Side-chain swaps in a nanobody against an SCP2 domain

The target was an SCP2 sterol-binding domain-containing protein from Alphaproteobacteria.

Target sequence: MPVDQLTDQVRQRVTYAGAFGGRIKLDLNGEGTILLDGASAPPQVSNDDADSDATVKMSMDTLRGLLDGTQDPTLAFMTGKIKVDGSMGYAMKLASLLEE

Starting nanobody, numbered sequentially like the target: QVQLVESGGGVVQPGRSLRLSCAASGSISSFDIIGWYRQAPGKQRELVASITIRRDLTNYADSVKGRFTISRDNSKNTMYLQMNSLKPEDTAVYYCYALRAKYPFAPPEEREEYWGQGTQVTVSS

In silico complex, binder last:
């Protein structure tokens, strides 16, 4: 499943991340969700569609590009490929976690 | 304070080419993103082409993919926009643009944005 593969990649990116005290949800334009629960270290990653401090909407292609380094996150935000509901601070944390 | 100065605009027939240049008064490689915006009469500015400096990653608006090419020469602190197969819809004022941002998703007040004064490109028969 494409969402499962992306979820595994996100989980790998946060393997060494510390707790950040909140929840960040990736909404893949209705194709699925990826939830990063920052209550623990490493953050727990699931496909639960639970409440979050920030919901970051993007296509699966955009997420794939962020993960493989072919899509700049600042540019994607400026051009509307990424939309944020809720805390911009947590959304910026997501961008930082996916960089590498 | 970095200044950006565009040149190369003009009036051309459909199907022809123009090359825009943008000279920076400081190091172009010190920015996070450089690029070109355009604004047609009665429309909002739109990003046409950009380079993410750190990754040397280019991006284009769908309307110009395959026709426009952005490039740069760090030794001359200059960026370029090669515009091929020009159409009347490409008529606009073209602005050179550069950005420094402290972090991804930085809001406008947390970004250092630099704009040129614009150069007119008119495509008409």
């Amino acid at each position: 499943m494409p969402v499962d593969q992306l979820t595994d990649q996100v989980r790998q990116r946060v393997t060494y991340a510390g707790a950040f005290g909140g929840r960040i949800k990736l909404d893949l334009n209705g194709e699925g969700t990826i939830l990063l629960d920052g209550a623990s270290a490493p953050p727990q990653v699931s496909n639960d569609d639970a409440d979050s401090d920030a919901t970051v909407k993007m296509s699966m292609d955009t997420l794939r590009g962020l993960l493989d380094g072919t899509q700049d996150p600042t540019l994607a935000f400026m051009t509307g490929k990424i939309k944020v509901d809720g805390s911009m601070g947590y959304a910026m944390k997501l961008a930082s976690l996916l960089e590498e | 304070q970095v200044q950006l100065v565009e040149s190369g605009g003009g009036v051309v027939q459909p199907g022809r080419s123009l090359r825009l240049s943008c000279a920076a008064s400081g190091s172009i490689s010190s920015f996070d993103i450089i690029g070109w915006y355009r604004q047609a009469p009665g429309k909002q500015r739109e990003l046409v082409a950009s380079i993410t400096i750190r990754r040397d990653l280019t991006n284009y608006a769908d309307s110009v993919k395959g026709r426009f090419t952005i490039s740069r020469d760090n030794s001359k602190n200059t960026m370029y926009l090669q515009m091929n197969s020009l159409k009347p819809e490409d008529t606009a004022v073209y602005y050179c643009y550069a950005l420094r941002a402290k972090y991804p998703f930085a809001p406008p007040e947390e970004r250092e944005e630099y704009w040129g004064q614009g150069t007119q490109v008119t495509v008409s028969s």

All structures here were modelled, and the binding outcomes drawn from them are predictions, not measurements.

The first step was L57E/N59D in the binder's CDR2, where Leu57 rested on target Thr70 and Gln71, and Asn59 on target Leu75. Given these swaps, the binder was predicted to bind far worse than the starting design, which remained the reference. No reliable pose emerged. Two carboxylates may have been too costly to bury against these uncharged residues.

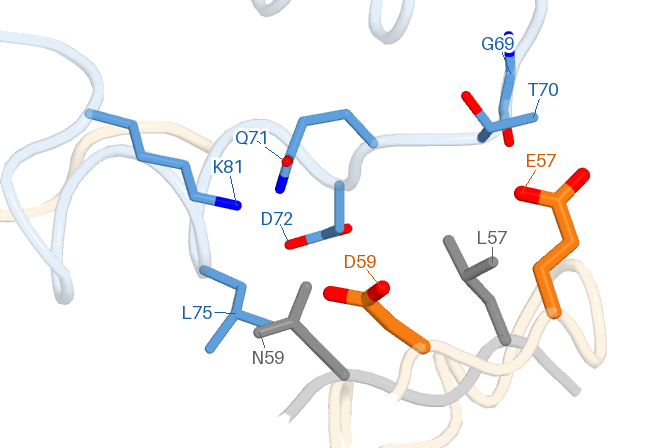
L57E/N59D near target Thr70, Gln71 and Leu75, with old side chains gray, new ones orange and target residues blue. The close-ups each come from a single predicted structure, whose polar contacts are dashed; the discussion ignores those that don't recur across predictions.

R55K changed a CDR2 arginine that lay against target Gly69 and hydrogen-bonded to its backbone. With lysine in place, the binder appeared to match the reference in predicted binding, and the swap was dropped. Lys55 only grazed Gly69, so that hydrogen bond was probably worth little.

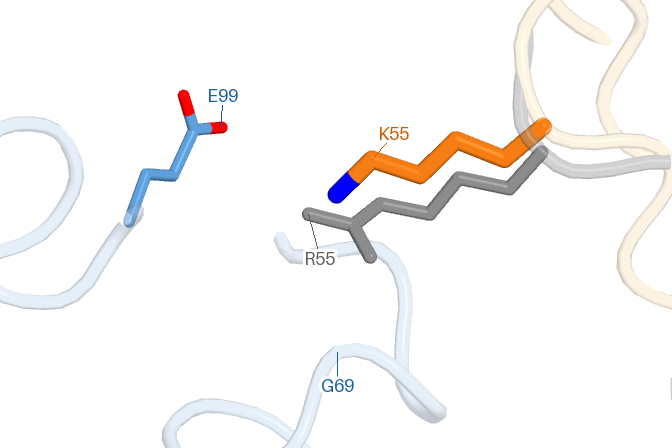
R55K with target Gly69 and Glu99.

Next came L99I/P104N in CDR3. Binder Leu99 brushed target Thr74 and Met78, while Pro104 sat on target Pro73 and Ala95. Checked in silico, the pair looked like a downgrade and was discarded. There was no dependable pose to inspect, though a polar amide would plausibly suit that nonpolar patch poorly.

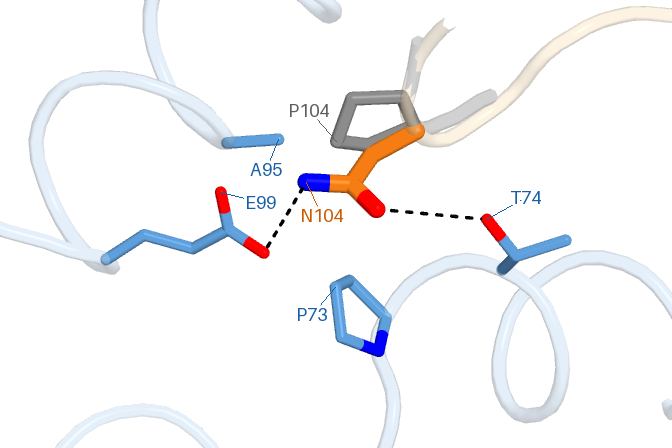
P104N among target Pro73, Thr74, Ala95 and Glu99.

I28L/T52S paired a CDR1 isoleucine that had no lasting target contact with a CDR2 threonine resting on target Asp72. So altered, the binder was predicted to bind better and became the reference. Ser52 kept the packing and added a hydrogen bond to Asp72, perhaps because losing a methyl freed its hydroxyl to turn. Leu28 stayed out of contact. Binder Arg55 now formed salt bridges with target Asp72 and Glu99, while binder Arg54 lost its bridge to Glu99.

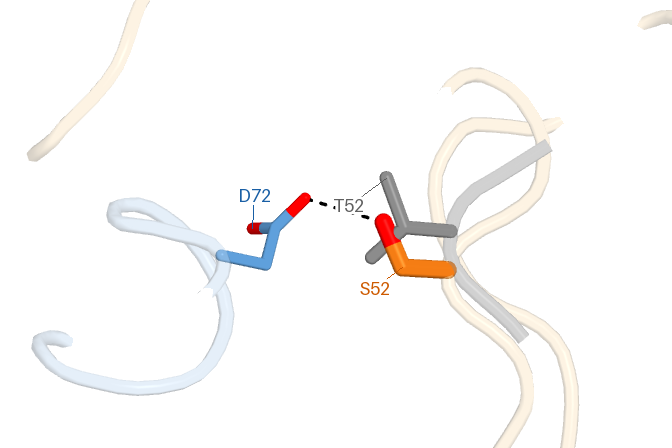
T52S beside target Asp72.

R55M/P104M replaced that bridging Arg55, which also touched target Pro73, and the proline lying on target Pro73 and Ala95. With both methionines in place, the model outbound the reference and succeeded it. Met55 packed on target Gly69 and Asp72, and binder Arg54 regained Glu99. Met104 kept the proline's partners, reached target Met92 and made a backbone hydrogen bond to target Thr74, while neighboring Phe105 extended to target Val84 and Met88. Fuller nonpolar packing may explain the gain, though neither swap could claim it alone.

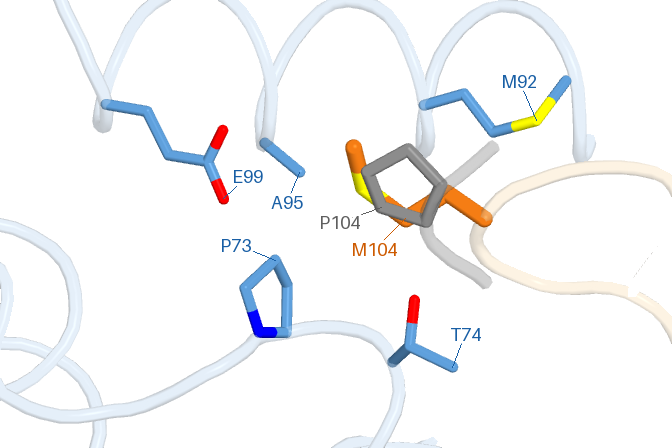
P104M with target Pro73, Thr74, Met92, Ala95 and Glu99.

L28I restored the original residue at a binder position with no steady hold on the target. The computed result was a wash, and Leu28 stayed. Isoleucine made no lasting contact either, which suggested that Ser52 had supplied the earlier gain from I28L/T52S.

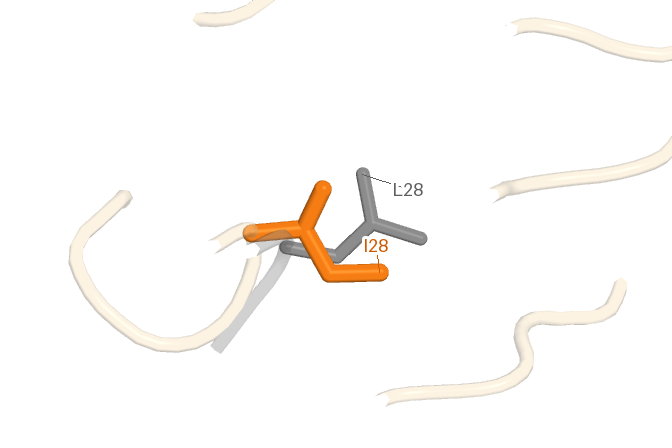
L28I, with no target residue near enough to draw.

I33W/R111V altered CDR1 Ile33, which packed on target Leu75, and CDR3 Arg111, which lay on target Met78. Carrying both, the binder was expected to bind far worse, and they were set aside. The model found no convincing pose. Tryptophan may have crowded Leu75, or valine may have been too short to reach Met78.

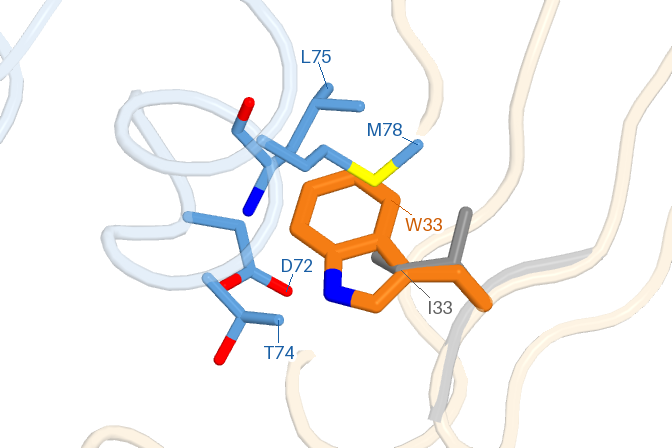
I33W laid onto the earlier design's pose, near target Asp72, Thr74, Leu75 and Met78.

R54T/R111Y exchanged two binder arginines, one paired with target Glu99 and the other resting on target Met78. With these in place, predicted binding fell far below the reference, which stood. No pose could be trusted. Threonine cannot make the salt bridge, but the loss could equally have come from position 111.

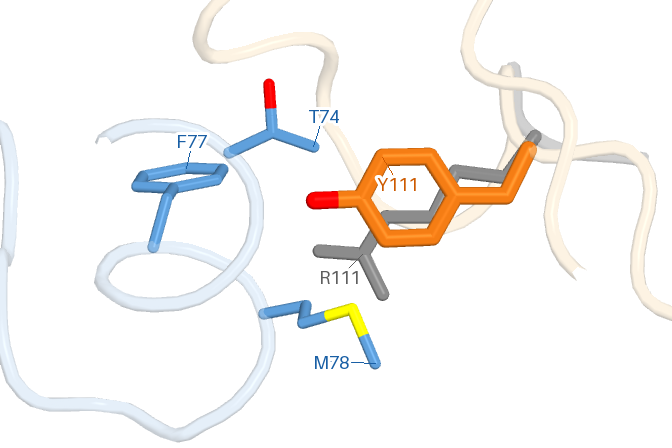
R111Y near target Thr74, Phe77 and Met78.

S52M/R111Y combined the same replacement of the arginine on target Met78 with a change to the serine bonded to target Asp72. In silico this looked like a large downgrade, and it was not kept. The binder again had no settled pose. Methionine adds bulk and lacks the hydroxyl that Asp72 accepted, although the shared tyrosine was also suspect.

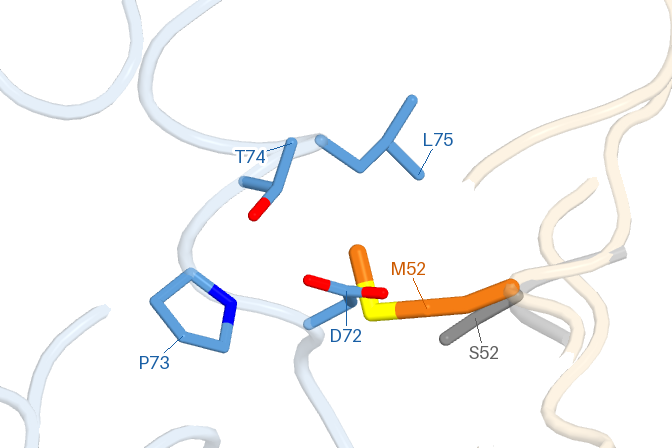
S52M laid onto the earlier design's pose, near target Asp72, Pro73, Thr74 and Leu75.

A101V enlarged a CDR3 alanine that made no regular contact with the target. Given valine, the binder was predicted to bind better, and this became the reference. Val101 only skimmed target Thr74, too little to explain the gain. Its branched side chain might have steadied the loop.

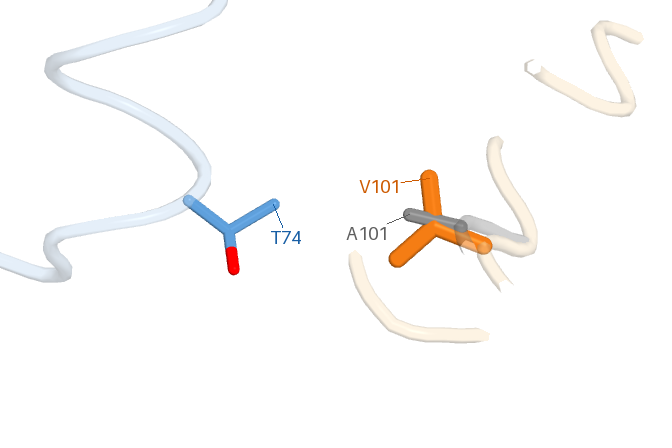
A101V beside target Thr74.

R54G/F105R changed the binder's partner for target Glu99 along with Phe105, whose ring nestled among target Pro73, Phe77, Ile82, Val84, Met88, Ala91, Met92 and Ala95. With this pair, the binder appeared in the model to underperform the reference badly, so neither was retained. No credible pose remained. Putting a charge into so greasy a pocket was probably costly, and glycine also removed the salt bridge.

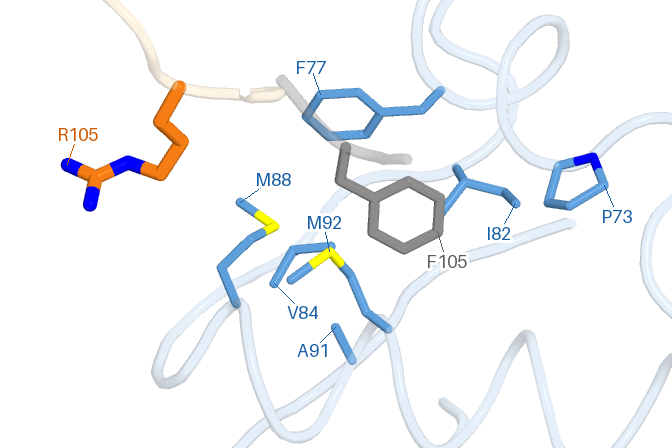
F105R laid onto the earlier design's pose, among target Pro73, Phe77, Ile82, Val84, Met88, Ala91 and Met92.

M55R/L57I returned to CDR2, where Met55 covered target Gly69, Gln71 and Asp72, and Leu57 touched target Thr70 and Gln71. The calculation showed a downgrade, and the reference held. Arg55 bridged to Asp72 and Glu99 again, and Ile57 traded Gln71 for Asp72, but the binder lost Ser52's hydrogen bond and Arg54's salt bridge. Arg55 may have been competing with its neighbors for the same carboxylates.

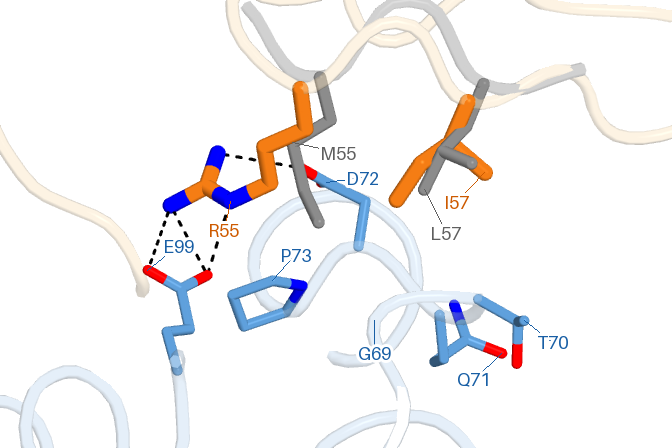
M55R/L57I with target Gly69, Thr70, Gln71, Asp72, Pro73 and Glu99.

L57I/R111S changed the leucine on target Thr70 and Gln71 together with the arginine on target Met78. Given these, the binder was predicted to bind far worse, and both were dropped. Ile57 kept the leucine's contacts, whereas Ser111 lost hold of the target, although binder Ile33 picked up Met78. That pointed toward the loss of the long arginine, without isolating it.

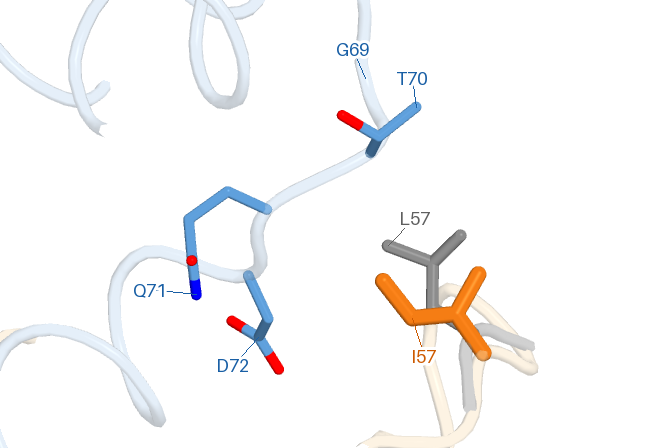
L57I beside target Gly69, Thr70, Gln71 and Asp72.

S50D/F105M involved a CDR2 serine in glancing contact with target Leu75 and the phenylalanine in the pocket. With both in place, modelled binding was far weaker than the reference, which was kept. Met105 made a backbone hydrogen bond to target Thr74 but packed only on Pro73, Phe77 and Met88. Asp50 pressed on Leu75, which binder Asn59 let go. An underfilled pocket and a charge against leucine could both have contributed.

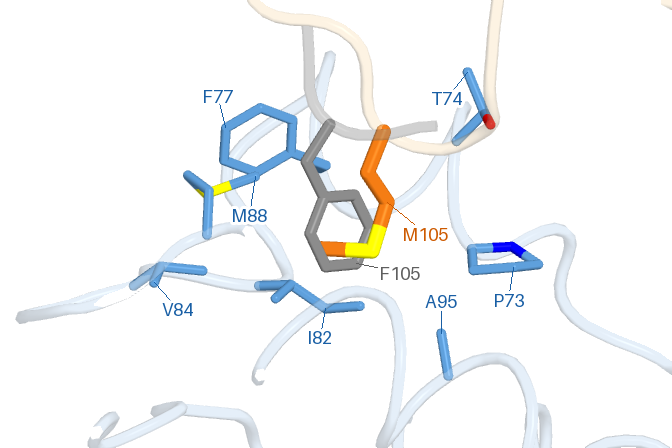
F105M among target Pro73, Thr74, Phe77, Ile82, Val84, Met88 and Ala95.

S52R/L99F enlarged the serine bonded to target Asp72 and the binder leucine that grazed target Thr74 and Met78. Checked computationally, this looked like a severe downgrade and was abandoned. No reliable pose formed. Arginine could in principle pair with Asp72, but there may have been too little room for it, or for the phenylalanine.

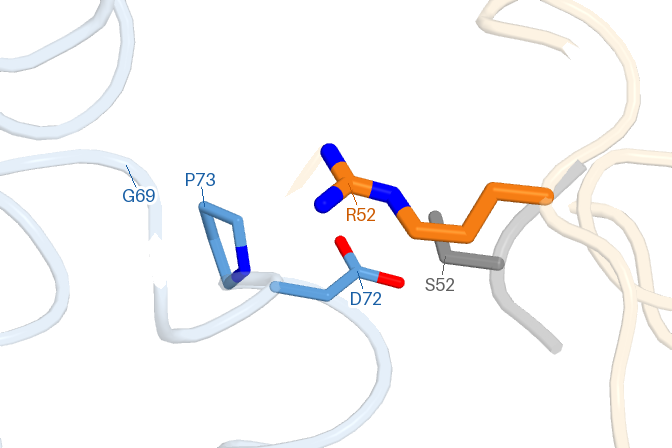
S52R laid onto the earlier design's pose, near target Gly69, Asp72 and Pro73.

S50A/N59D altered two binder residues beside target Leu75, with Ser50 just touching it and Asn59 packed against it. So changed, the binder was expected to bind worse, and the reference stayed. Both new residues packed on Leu75, and Asp59 gained a salt bridge to target Lys81. That bridge may not have repaid the cost of stripping water from a carboxylate next to leucine, though the alanine's share was unknown.

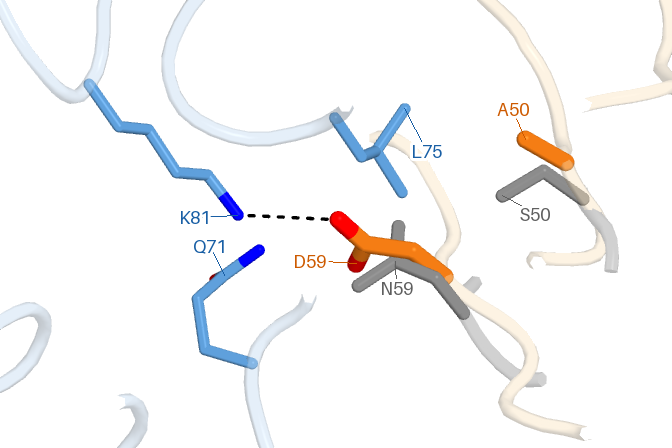
S50A/N59D with target Gln71, Leu75 and Lys81.

M55N replaced the methionine lying across target Gly69, Gln71 and Asp72. With asparagine in place, the binder was predicted to underperform the reference, so methionine remained. Asn55 held no steady contact, and new packing by binder Ile33 on target Thr74 and Leu57 on Asp72 did not compensate. The shorter, polar side chain probably could not cover this target loop.

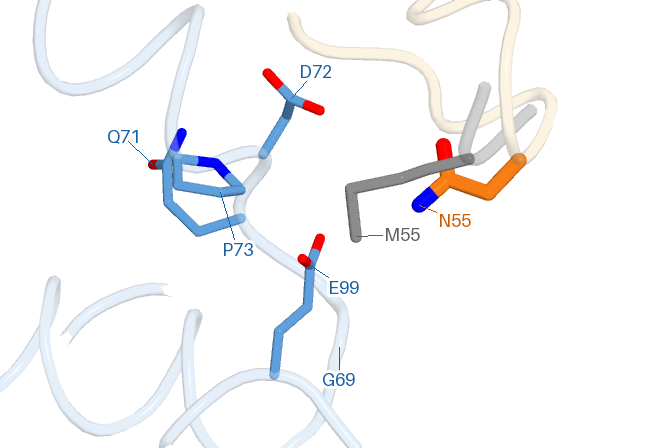
M55N near target Gly69, Gln71, Asp72, Pro73 and Glu99.

F105T/R111Y changed the pocket phenylalanine and the arginine on target Met78. In silico it looked like a large downgrade and was not adopted. The pose shifted, with Thr105 only brushing target Met92, Tyr111 lying on target Thr74, and binder Met104 leaving target Pro73 and Ala95. Threonine was likely too small to anchor the loop, though the tyrosine may have contributed.

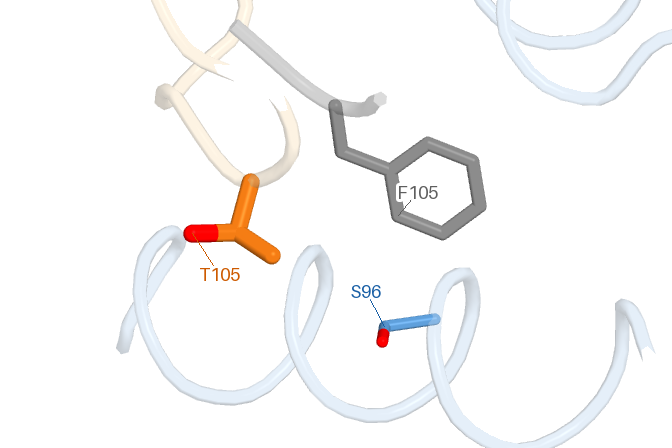
F105T with target Ser96, the old binder laid onto the new pose.

The best design overall carried I28L/T52S/R55M/A101V/P104M. It was predicted to bind far better than the start, with moderate confidence in the modelled interface.

Its sequence: QVQLVESGGGVVQPGRSLRLSCAASGSLSSFDIIGWYRQAPGKQRELVASISIRMDLTNYADSVKGRFTISRDNSKNTMYLQMNSLKPEDTAVYYCYALRVKYMFAPPEEREEYWGQGTQVTVSS

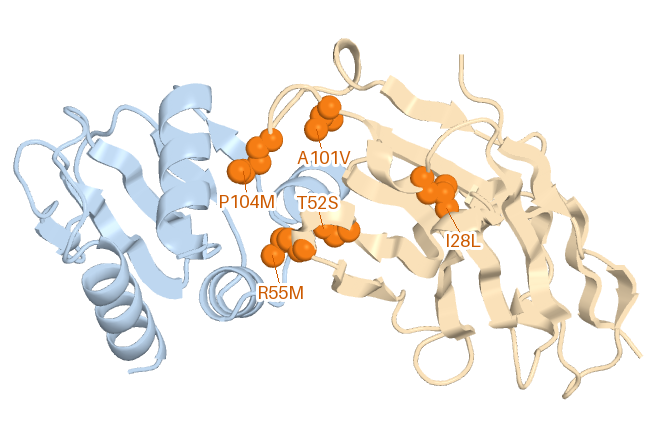
The whole final complex, with the target pale blue, the binder pale orange and side chains that differ from the start as orange spheres.

For this target, the predictions favored a nonpolar CDR3 tip, with binder Phe105 filling the pocket around target Phe77, Ile82 and Met92, Met104 on target Pro73 and Ala95, and valine nearby at 101. In CDR2 they favored a small hydroxyl at 52 for target Asp72, arginine at 54 for target Glu99, and methionine at 55 with leucine at 57 over target Gly69 to Asp72. Binder Ile33 and Asn59 covered target Leu75, Tyr97 and Arg111 covered target Met78, and Tyr103 rested on target Met92.

They disfavored a short polar residue at binder position 55. Also to be avoided, though these were only seen in paired swaps, were acids at 50, 57 or 59, bulk at 33 or 52, and replacement of Arg54, Phe105 or Arg111. New salt bridges did not reliably improve predicted binding, and close packing with a well-placed hydrogen bond appeared to matter more.